# Mutations in a nanobody designed against UDP-glucose 4-epimerase

Target, UDP-glucose 4-epimerase from Bacteroidota (possibly a single domain): MKRVDATDKAKNLIQQLKEKHGDLMFYQAGGCCEGTQPQCFRKGEFYLRYKDVCIGTIEDIEFWVDKDLFEYWKHAHFELDVIDAIGAGGFSLEVPLGKTFKVNYRIFTQDEINLLDEVKLNT

Starting nanobody (both chains numbered sequentially): QVQLAESGGGLVQPGGSLRLSCSASGGTFDIYAMGWYRQAPGKQRELVASIWLSPGGMTNYADSVKGRFTISRDNVEKRVYLEMNNLKPEDTAVYYCNAMRIGSFYWGQGTQVTVSS

In silico complex, binder last:
Amino acid sequence: MKRVDATDKAKNLIQQLKEKHGDLMFYQAGGCCEGTQPQCFRKGEFYLRYKDVCIGTIEDIEFWVDKDLFEYWKHAHFELDVIDAIGAGGFSLEVPLGKTFKVNYRIFTQDEINLLDEVKLNT
Amino acid sequence: QVQLAESGGGLVQPGGSLRLSCSASGGTFDIYAMGWYRQAPGKQRELVASIWLSPGGMTNYADSVKGRFTISRDNVEKRVYLEMNNLKPEDTAVYYCNAMRIGSFYWGQGTQVTVSS
Repeated sequence: MKRVDATDKAKNLIQQLKEKHGDLMFYQAGGCCEGTQPQCFRKGEFYLRYKDVCIGTIEDIEFWVDKDLFEYWKHAHFELDVIDAIGAGGFSLEVPLGKTFKVNYRIFTQDEINLLDEVKLNT
Repeated sequence: QVQLAESGGGLVQPGGSLRLSCSASGGTFDIYAMGWYRQAPGKQRELVASIWLSPGGMTNYADSVKGRFTISRDNVEKRVYLEMNNLKPEDTAVYYCNAMRIGSFYWGQGTQVTVSS
């Protein structure tokens, strides 16, 4: 059972960004405010912190979350989506296109929990 | 909290140059990237340039400024610069410094750049 997936709209945007920038990564930080949206960077741009968690891949792109966010949301499925608006700031690669990535969450069923893919830790 | 201060804006003729500066103060410990947005009258704010403060210092530019603008950094002073060359009337805007921390974004008050005869 995959922990992260994407809408067709998000997959299409990812392909545009791959063509322009090459290899990508996703990172989502924990937080209480408007700055908690997932960010898309070129692979290697963001230095991952100790025990950050890769929850899976979208189109072969790793989706990383901060360790505290993972502890809170480890039983949720992350659906990467896109809105046609500028977010709260930052330097995510979709911003010049007038777009912002977002995540829709749902809680896994008990049957899904028993089948979850293992995560990868940054050590 | 983090405070950003911009300077270097002004009035310049087409083809001219300006250098913007932004300094970060306060709790600057874990700022990972800094950069510039701009907003022209009647338009939405747009990303102009960014630079990572990590080793390597990777940069990104809007297509409209590539080859004319150069972003650079001073990691010790937590300062970034935007060298703007061959300025055009369409570069007229308020330029805002933006800083990225894990989970947070900080904005400066803005500095006006006007490119006019």

All structures were computer models, and every effect on binding was predicted from their interfaces rather than measured.

## Trial 1: I102D

Predicted affinity was higher with I102D than in the starting design. In the binder's CDR3, isoleucine had rested against target F46 and R49. Aspartate gave up F46 but formed a salt bridge with R49, and binder Y32 gained a hydrogen bond to the same arginine. These polar contacts may have outweighed the nearby negative charge of target D66. The mutation was carried forward.

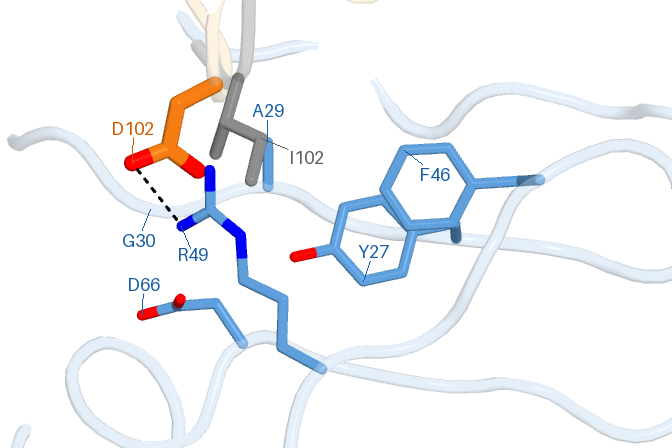
I102D near target F46, R49 and D66, with the old side chain in gray, the new one in orange and target residues in blue. Only one of the repeated predictions is pictured each time, with dashes for its possible hydrogen bonds; the text follows the consensus of the predictions, so the two can differ.

## Trial 2: F105Q

F105Q ranked far below the best design so far and was discarded. The CDR3 phenylalanine had lain against target Q39 and the A88–G89–G90 loop, whereas the glutamine variant could not be placed reliably on the target. Glycines leave the backbone exposed, and a flat ring probably covered that surface better than a flexible polar chain could.

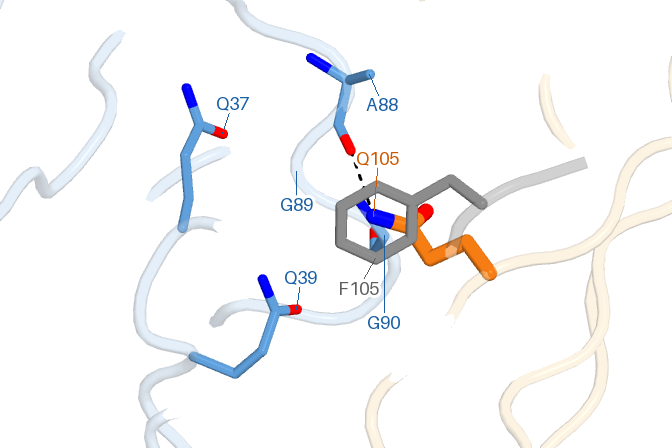
F105Q with target Q39, A88, G89 and G90.

## Trial 3: Y32Q

Y32Q was predicted to improve binding and was kept. The CDR1 tyrosine had contacted target F46 and hydrogen-bonded to R49; glutamine retained only the F46 contact. Binder D102 no longer sat close to the like-charged target D66, while binder Y37 lost contact with target F91. A slimmer residue may have let the neighboring loops settle more comfortably.

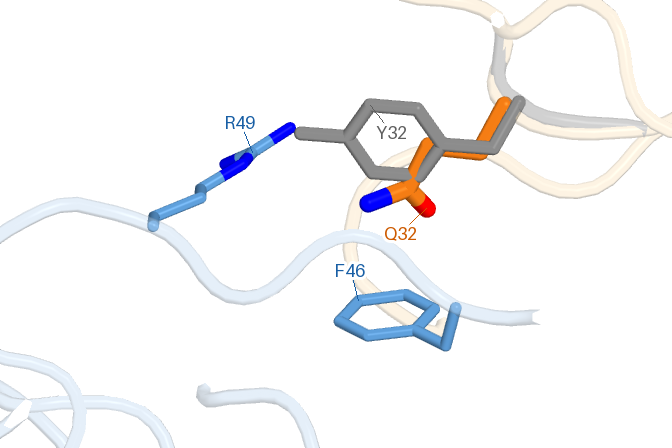
Y32Q beside target F46 and R49.

## Trial 4: S50R

S50R was predicted to diminish binding sharply and was dropped. The small CDR2 serine had sat against target F91, and with arginine the model found no dependable binding arrangement. A long, charged side chain probably could not share this space with the target's aromatic ring.

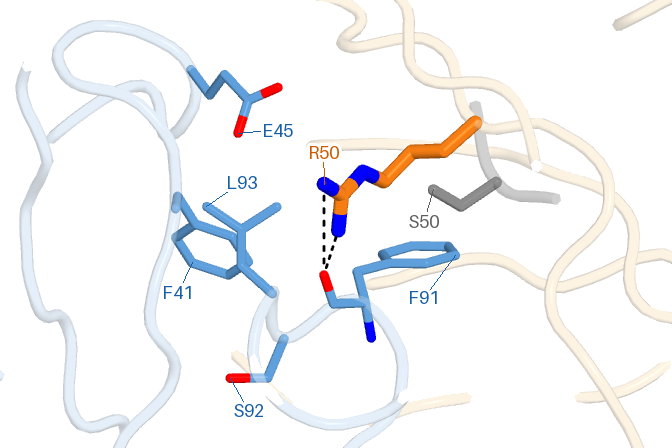
S50R among target F41, E45 and F91.

## Trial 5: Q32L

Q32L left predicted affinity about the same, so glutamine stayed. Where glutamine had leaned on target F46, leucine only grazed F46 and R49. Binder Y37 regained target F91 and binder D102 hydrogen-bonded to target Y27, but binder F105 lost target Q39. The similar results for a polar and a nonpolar residue suggested that size mattered more than polarity here.

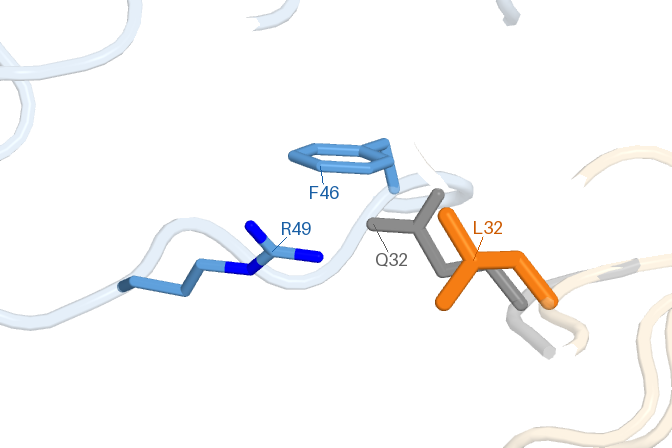
Q32L next to target F46 and R49.

## Trial 6: W52F/S54G

The modelled interaction became stronger with W52F/S54G, and both CDR2 mutations were carried forward. Phenylalanine covered target F41, E45 and F46, as tryptophan had, while glycine gave up the serine's contact with target Y47. Binder M100 reached target F46 and the backbone of binder T59 hydrogen-bonded to target R42, although binder L47 lost target P96. A smaller ring and a more flexible loop may have eased the fit, but their contributions could not be separated.

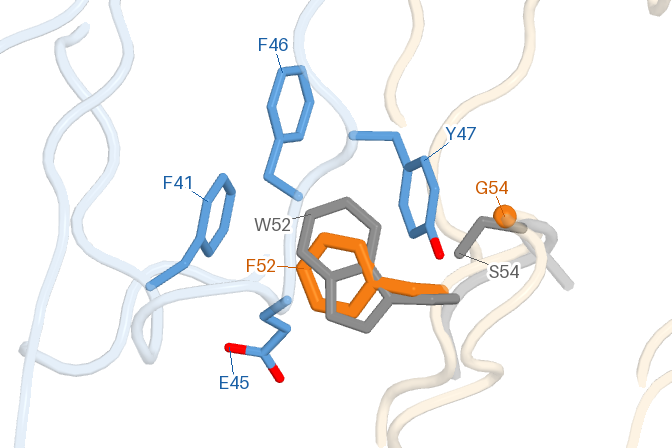
W52F/S54G with target F41, E45, F46 and Y47.

## Trial 7: F105N

Predicted affinity was much lower with F105N, which was not kept. Asparagine left the target's A88–G90 stretch and touched F91 instead. Binder L47 lost target F91, binder P55 lost target Y47, and the hydrogen bond from binder N60 to target E45 disappeared. New hydrogen bonds from binder Q32 and G103, to target Y47 and Q39 respectively, apparently could not make up for the missing ring.

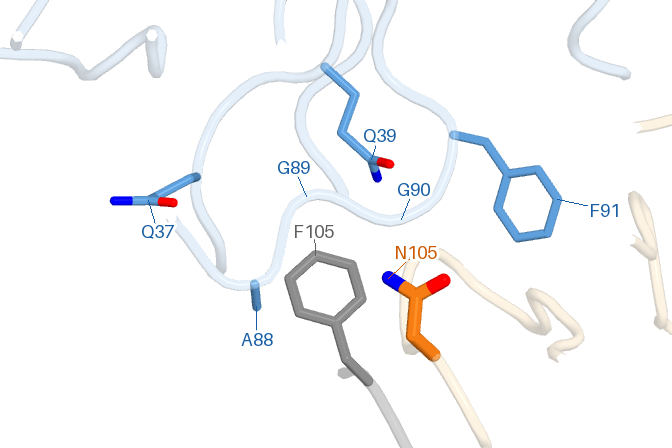
F105N near target A88, G89, G90 and F91.

## Trial 8: M58H

M58H ranked about level with the best design so far and was not adopted. The CDR2 methionine had touched target R42 and E45. Histidine kept only E45, and the backbone hydrogen bond from binder T59 to target R42 was lost. These contacts with R42 therefore seemed to contribute little.

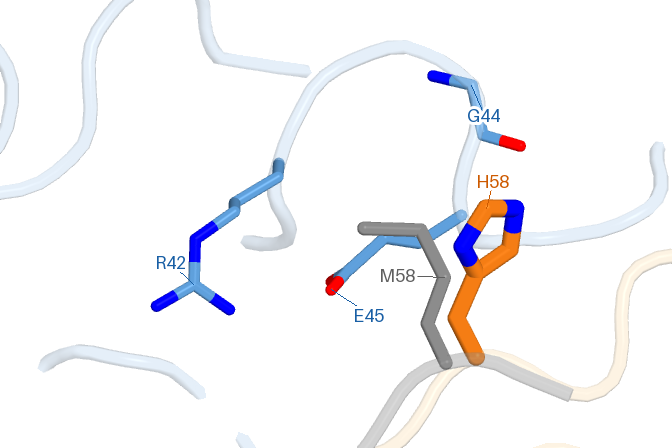
M58H beside target R42 and E45.

## Trial 9: A33T/F52L

A33T/F52L was predicted to impair binding severely, and the pair was discarded. Binder A33, in CDR1, had touched target F91, while binder F52 had covered target F41, E45 and F46. The variant yielded no trustworthy complex. Threonine's branched side chain might have crowded F91, or leucine might have covered its patch less well; this trial alone could not distinguish the two.

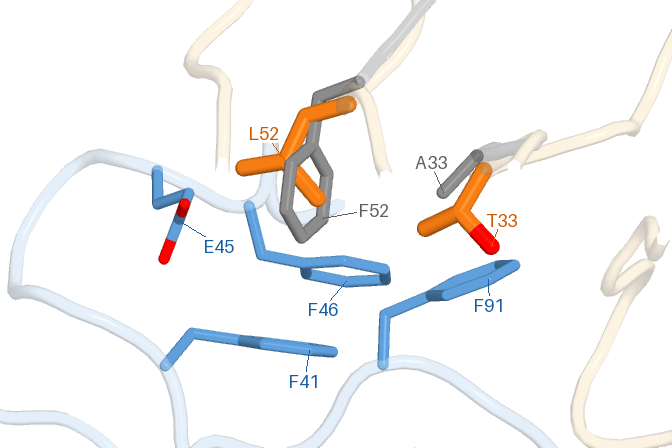
A33T/F52L laid onto the earlier design's pose, with target F41, E45, F46 and F91.

## Trial 10: F105Q

F105Q, now tested in the design carrying Y32Q and W52F/S54G, again ranked far lower and was dropped. This time glutamine could be placed: it hydrogen-bonded to target Q39 and touched G90 and F91, but left A88 and G89. Binder L47 lost target F91 and V95, and binder N60 lost its bond to target E45. New contacts from binder Q32 to target Y47 and binder Q44 to target I86 suggested a shifted interface that did not compensate.

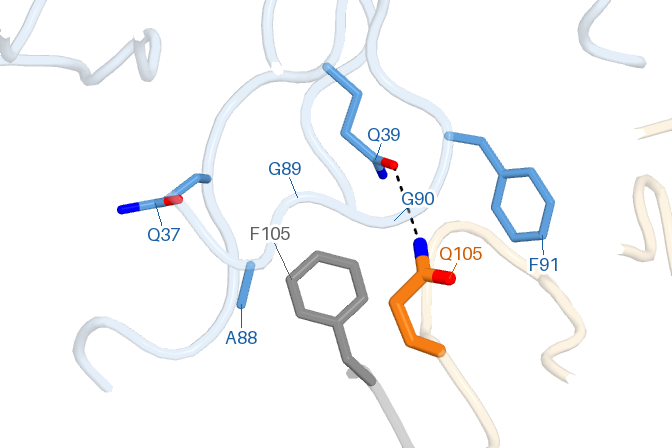
F105Q with target Q39, A88, G89, G90 and F91.

## Trial 11: N98D

No appreciable change in binding was predicted for N98D, and asparagine was retained. Both residues at this CDR3 position hydrogen-bonded to the backbone of target G90 and touched F91, although with aspartate binder Y37 lost its packing against target G89 and G90. Similar shape and a preserved hydrogen bond probably explained why the charge was tolerated.

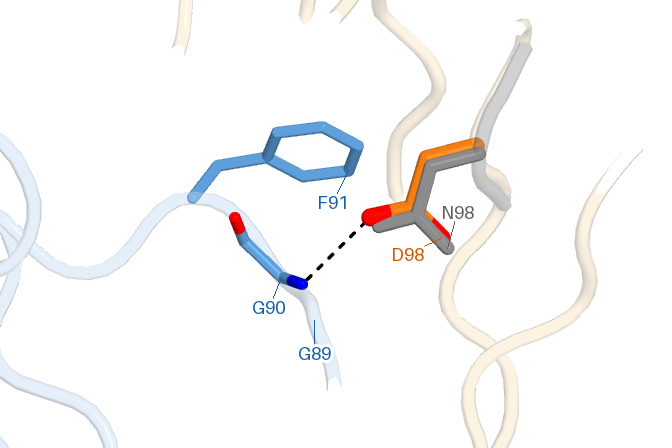
N98D beside target G90 and F91.

## Trial 12: G35D

With G35D the modelled interaction became much weaker, so glycine stayed. Binder G35, at the end of CDR1, had made only slight contact with target F91, yet the aspartate variant had no reliable docked position. The absence of a side chain may have left room for F91, and aspartate would have put both bulk and charge beside that ring.

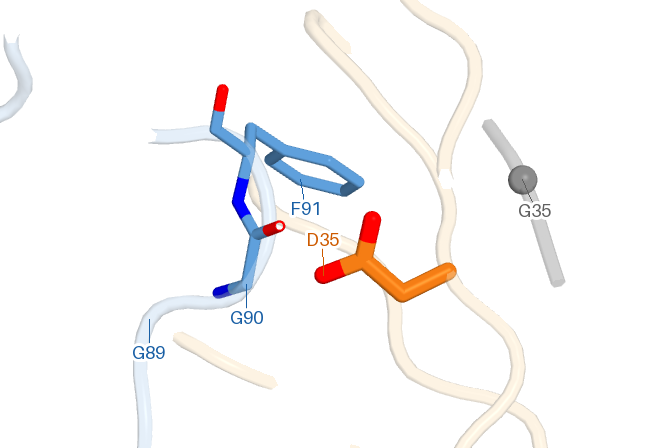
Binder mutation G35D near target G89, G90 and F91.

## Trial 13: F52H/F105Y

F52H/F105Y ranked far lower, and neither mutation was kept. Histidine hydrogen-bonded to the side chain and backbone of target E45 and still touched F41, but lost F46. Tyrosine stayed over target G89 and G90, reached target G35 and hydrogen-bonded to target Q39, but lost A88. The added hydrogen bonds may have been a poor exchange for nonpolar contact, though neither mutation could be blamed individually.

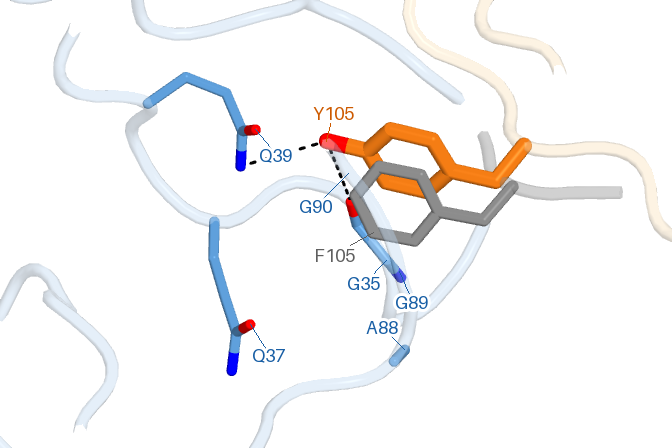
The F105Y mutation with target G35, Q39, A88, G89 and G90.

## Trial 14: A33Y

A large drop in affinity was predicted for A33Y, which was discarded. Alanine's methyl group had fitted against target F91, whereas the tyrosine variant could not be docked with any certainty. As at binder positions 35 and 50, there appeared to be little spare room beside F91.

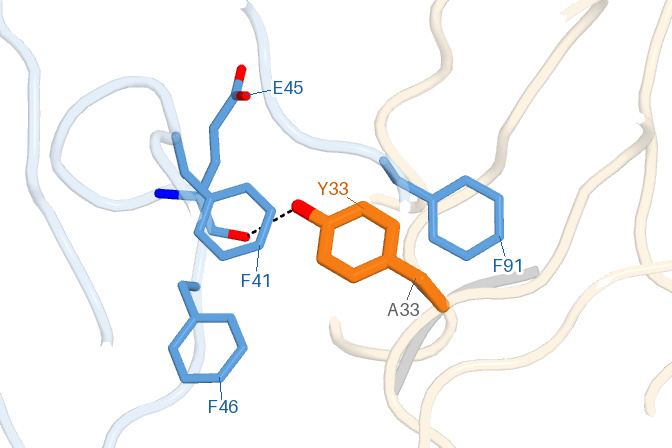
A33Y among target F41, F46 and F91.

## Trial 15: F105M

F105M was predicted to diminish binding greatly, and phenylalanine remained. Like glutamine, methionine touched target G90 and F91 and left A88 and G89 uncovered. Binder Y37 lost target G89, binder L47 lost target V95, and binder N60 no longer bonded to target E45. Because methionine is also hydrophobic, the result suggested that this site needed the ring's broad, rigid shape.

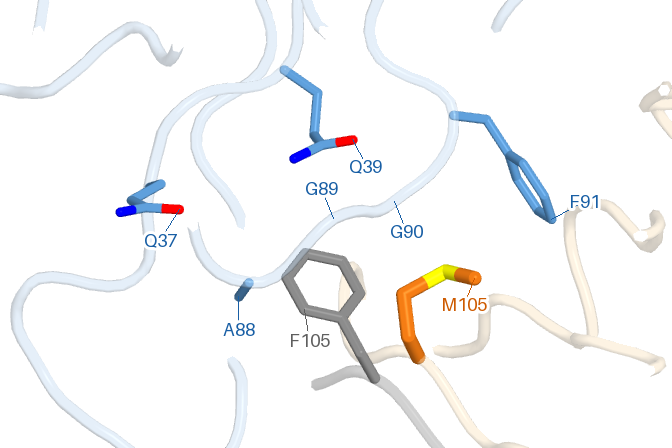
F105M near target A88, G89, G90 and F91.

## Trial 16: D102L

D102L was predicted to boost binding and was carried forward. Leucine replaced the salt bridge to target R49 with packing against that residue. Binder Q32 gained a hydrogen bond to target Y27 and binder F105 reached target Q37, while binder M58 and T59 lost target R42 and binder N60 lost target E45.

The salt bridge was thus dispensable. Leucine may have suited the arginine's hydrocarbon stem while removing a negative charge from the vicinity of target D66. Since aspartate had earlier outranked isoleucine, hydrophobicity alone was no explanation; side-chain shape or the intervening mutations probably mattered too.

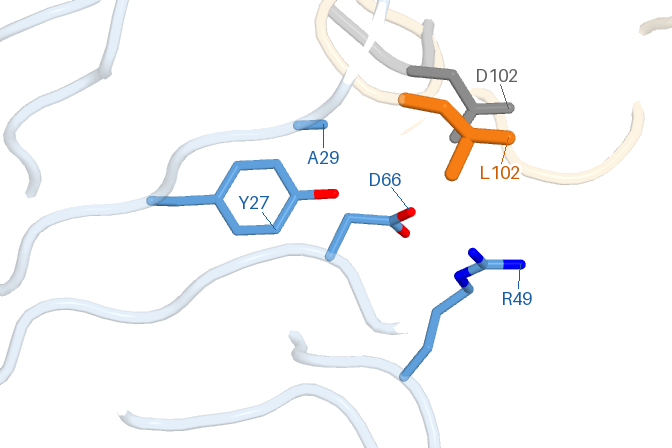
D102L with target Y27, R49 and D66.

## Trial 17: G35Y

Predicted affinity fell steeply with G35Y, and it was not kept. The binder's glycine had only brushed target F91, and tyrosine, like aspartate, left the model without a credible complex. Similar outcomes for an acidic and an aromatic residue pointed to a lack of space, though a disturbed nanobody fold could not be excluded.

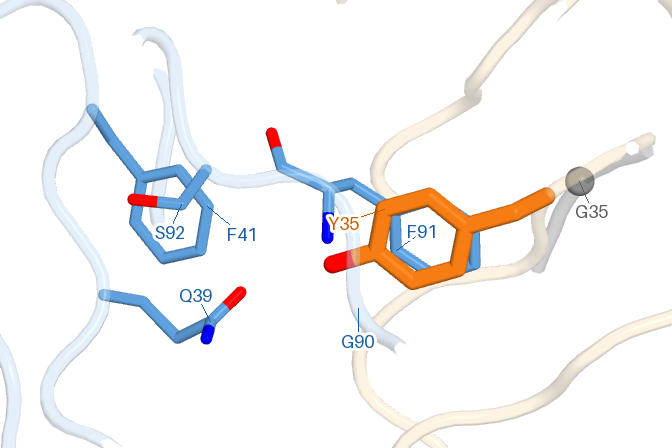
Binder mutation G35Y laid onto the earlier design's pose, with target F41, G90 and F91.

## Trial 18: F52L

F52L ranked about the same as the best design so far, which was left unchanged. Leucine kept the contacts with target F41 and E45 but lost F46, so an aromatic ring seemed unnecessary here. This also made A33T the likelier cause of the drop in trial 9, although the two backgrounds differed at binder position 102.

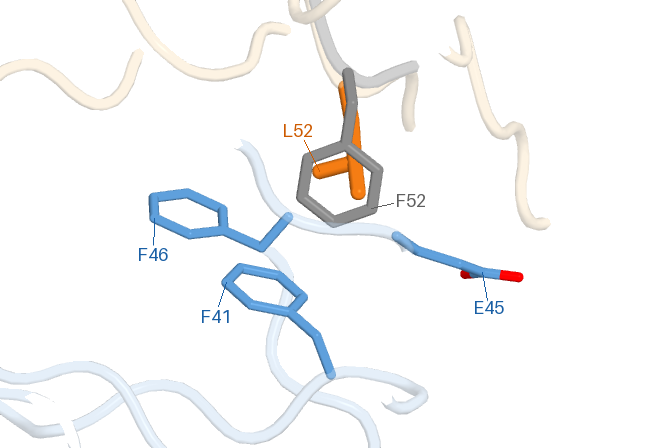
F52L beside target F41, E45 and F46.

## Final design

The best design overall came from trial 16 and carried Y32Q/W52F/S54G/I102L. It ranked far above the starting nanobody in predicted binding, and its interface was modelled with confidence.

Final sequence: QVQLAESGGGLVQPGGSLRLSCSASGGTFDIQAMGWYRQAPGKQRELVASIFLGPGGMTNYADSVKGRFTISRDNVEKRVYLEMNNLKPEDTAVYYCNAMRLGSFYWGQGTQVTVSS

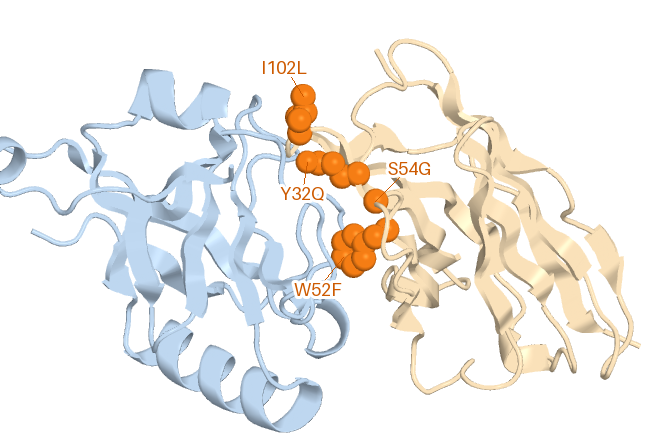
The whole final complex, with the target in pale blue, the binder in pale orange and the side chains that differ from the start as orange spheres.

## What the predictions favored against this target

The predictions favored a close fit around the target's A88–F91 loop. Binder A33, G35 and S50 appeared to leave room for target F91, and every variant that enlarged one of them ranked far lower. Phenylalanine was preferred at binder position 105, lying across target A88–G90 and reaching Q37 and Q39; glutamine, asparagine and methionine were all poor substitutes. Binder Y37, N98 and W107 hydrogen-bonded to the loop's backbone, with aspartate tolerated at 98, and binder L47 touched target F91 and V95. Y37, L47 and W107 were never mutated, so their importance rested on contacts alone.

At the target's F41/E45/F46 patch, the predictions favored a medium-sized nonpolar residue at binder position 52, either phenylalanine or leucine, in designs with glycine at 54. Binder M100 also covered F41 and F46. Near target Y27 and R49, glutamine ranked above tyrosine at binder position 32, with leucine about equal to glutamine. Leucine was the favored residue at 102, while the unmutated binder D30 supplied a salt bridge to R49 in the final model. Binder position 58 accepted methionine or histidine.

The changes to avoid, according to the predictions, were adding bulk beside target F91, removing the ring at binder position 105, and giving up close nonpolar packing on the target's glycine-rich loop in exchange for extra hydrogen bonds.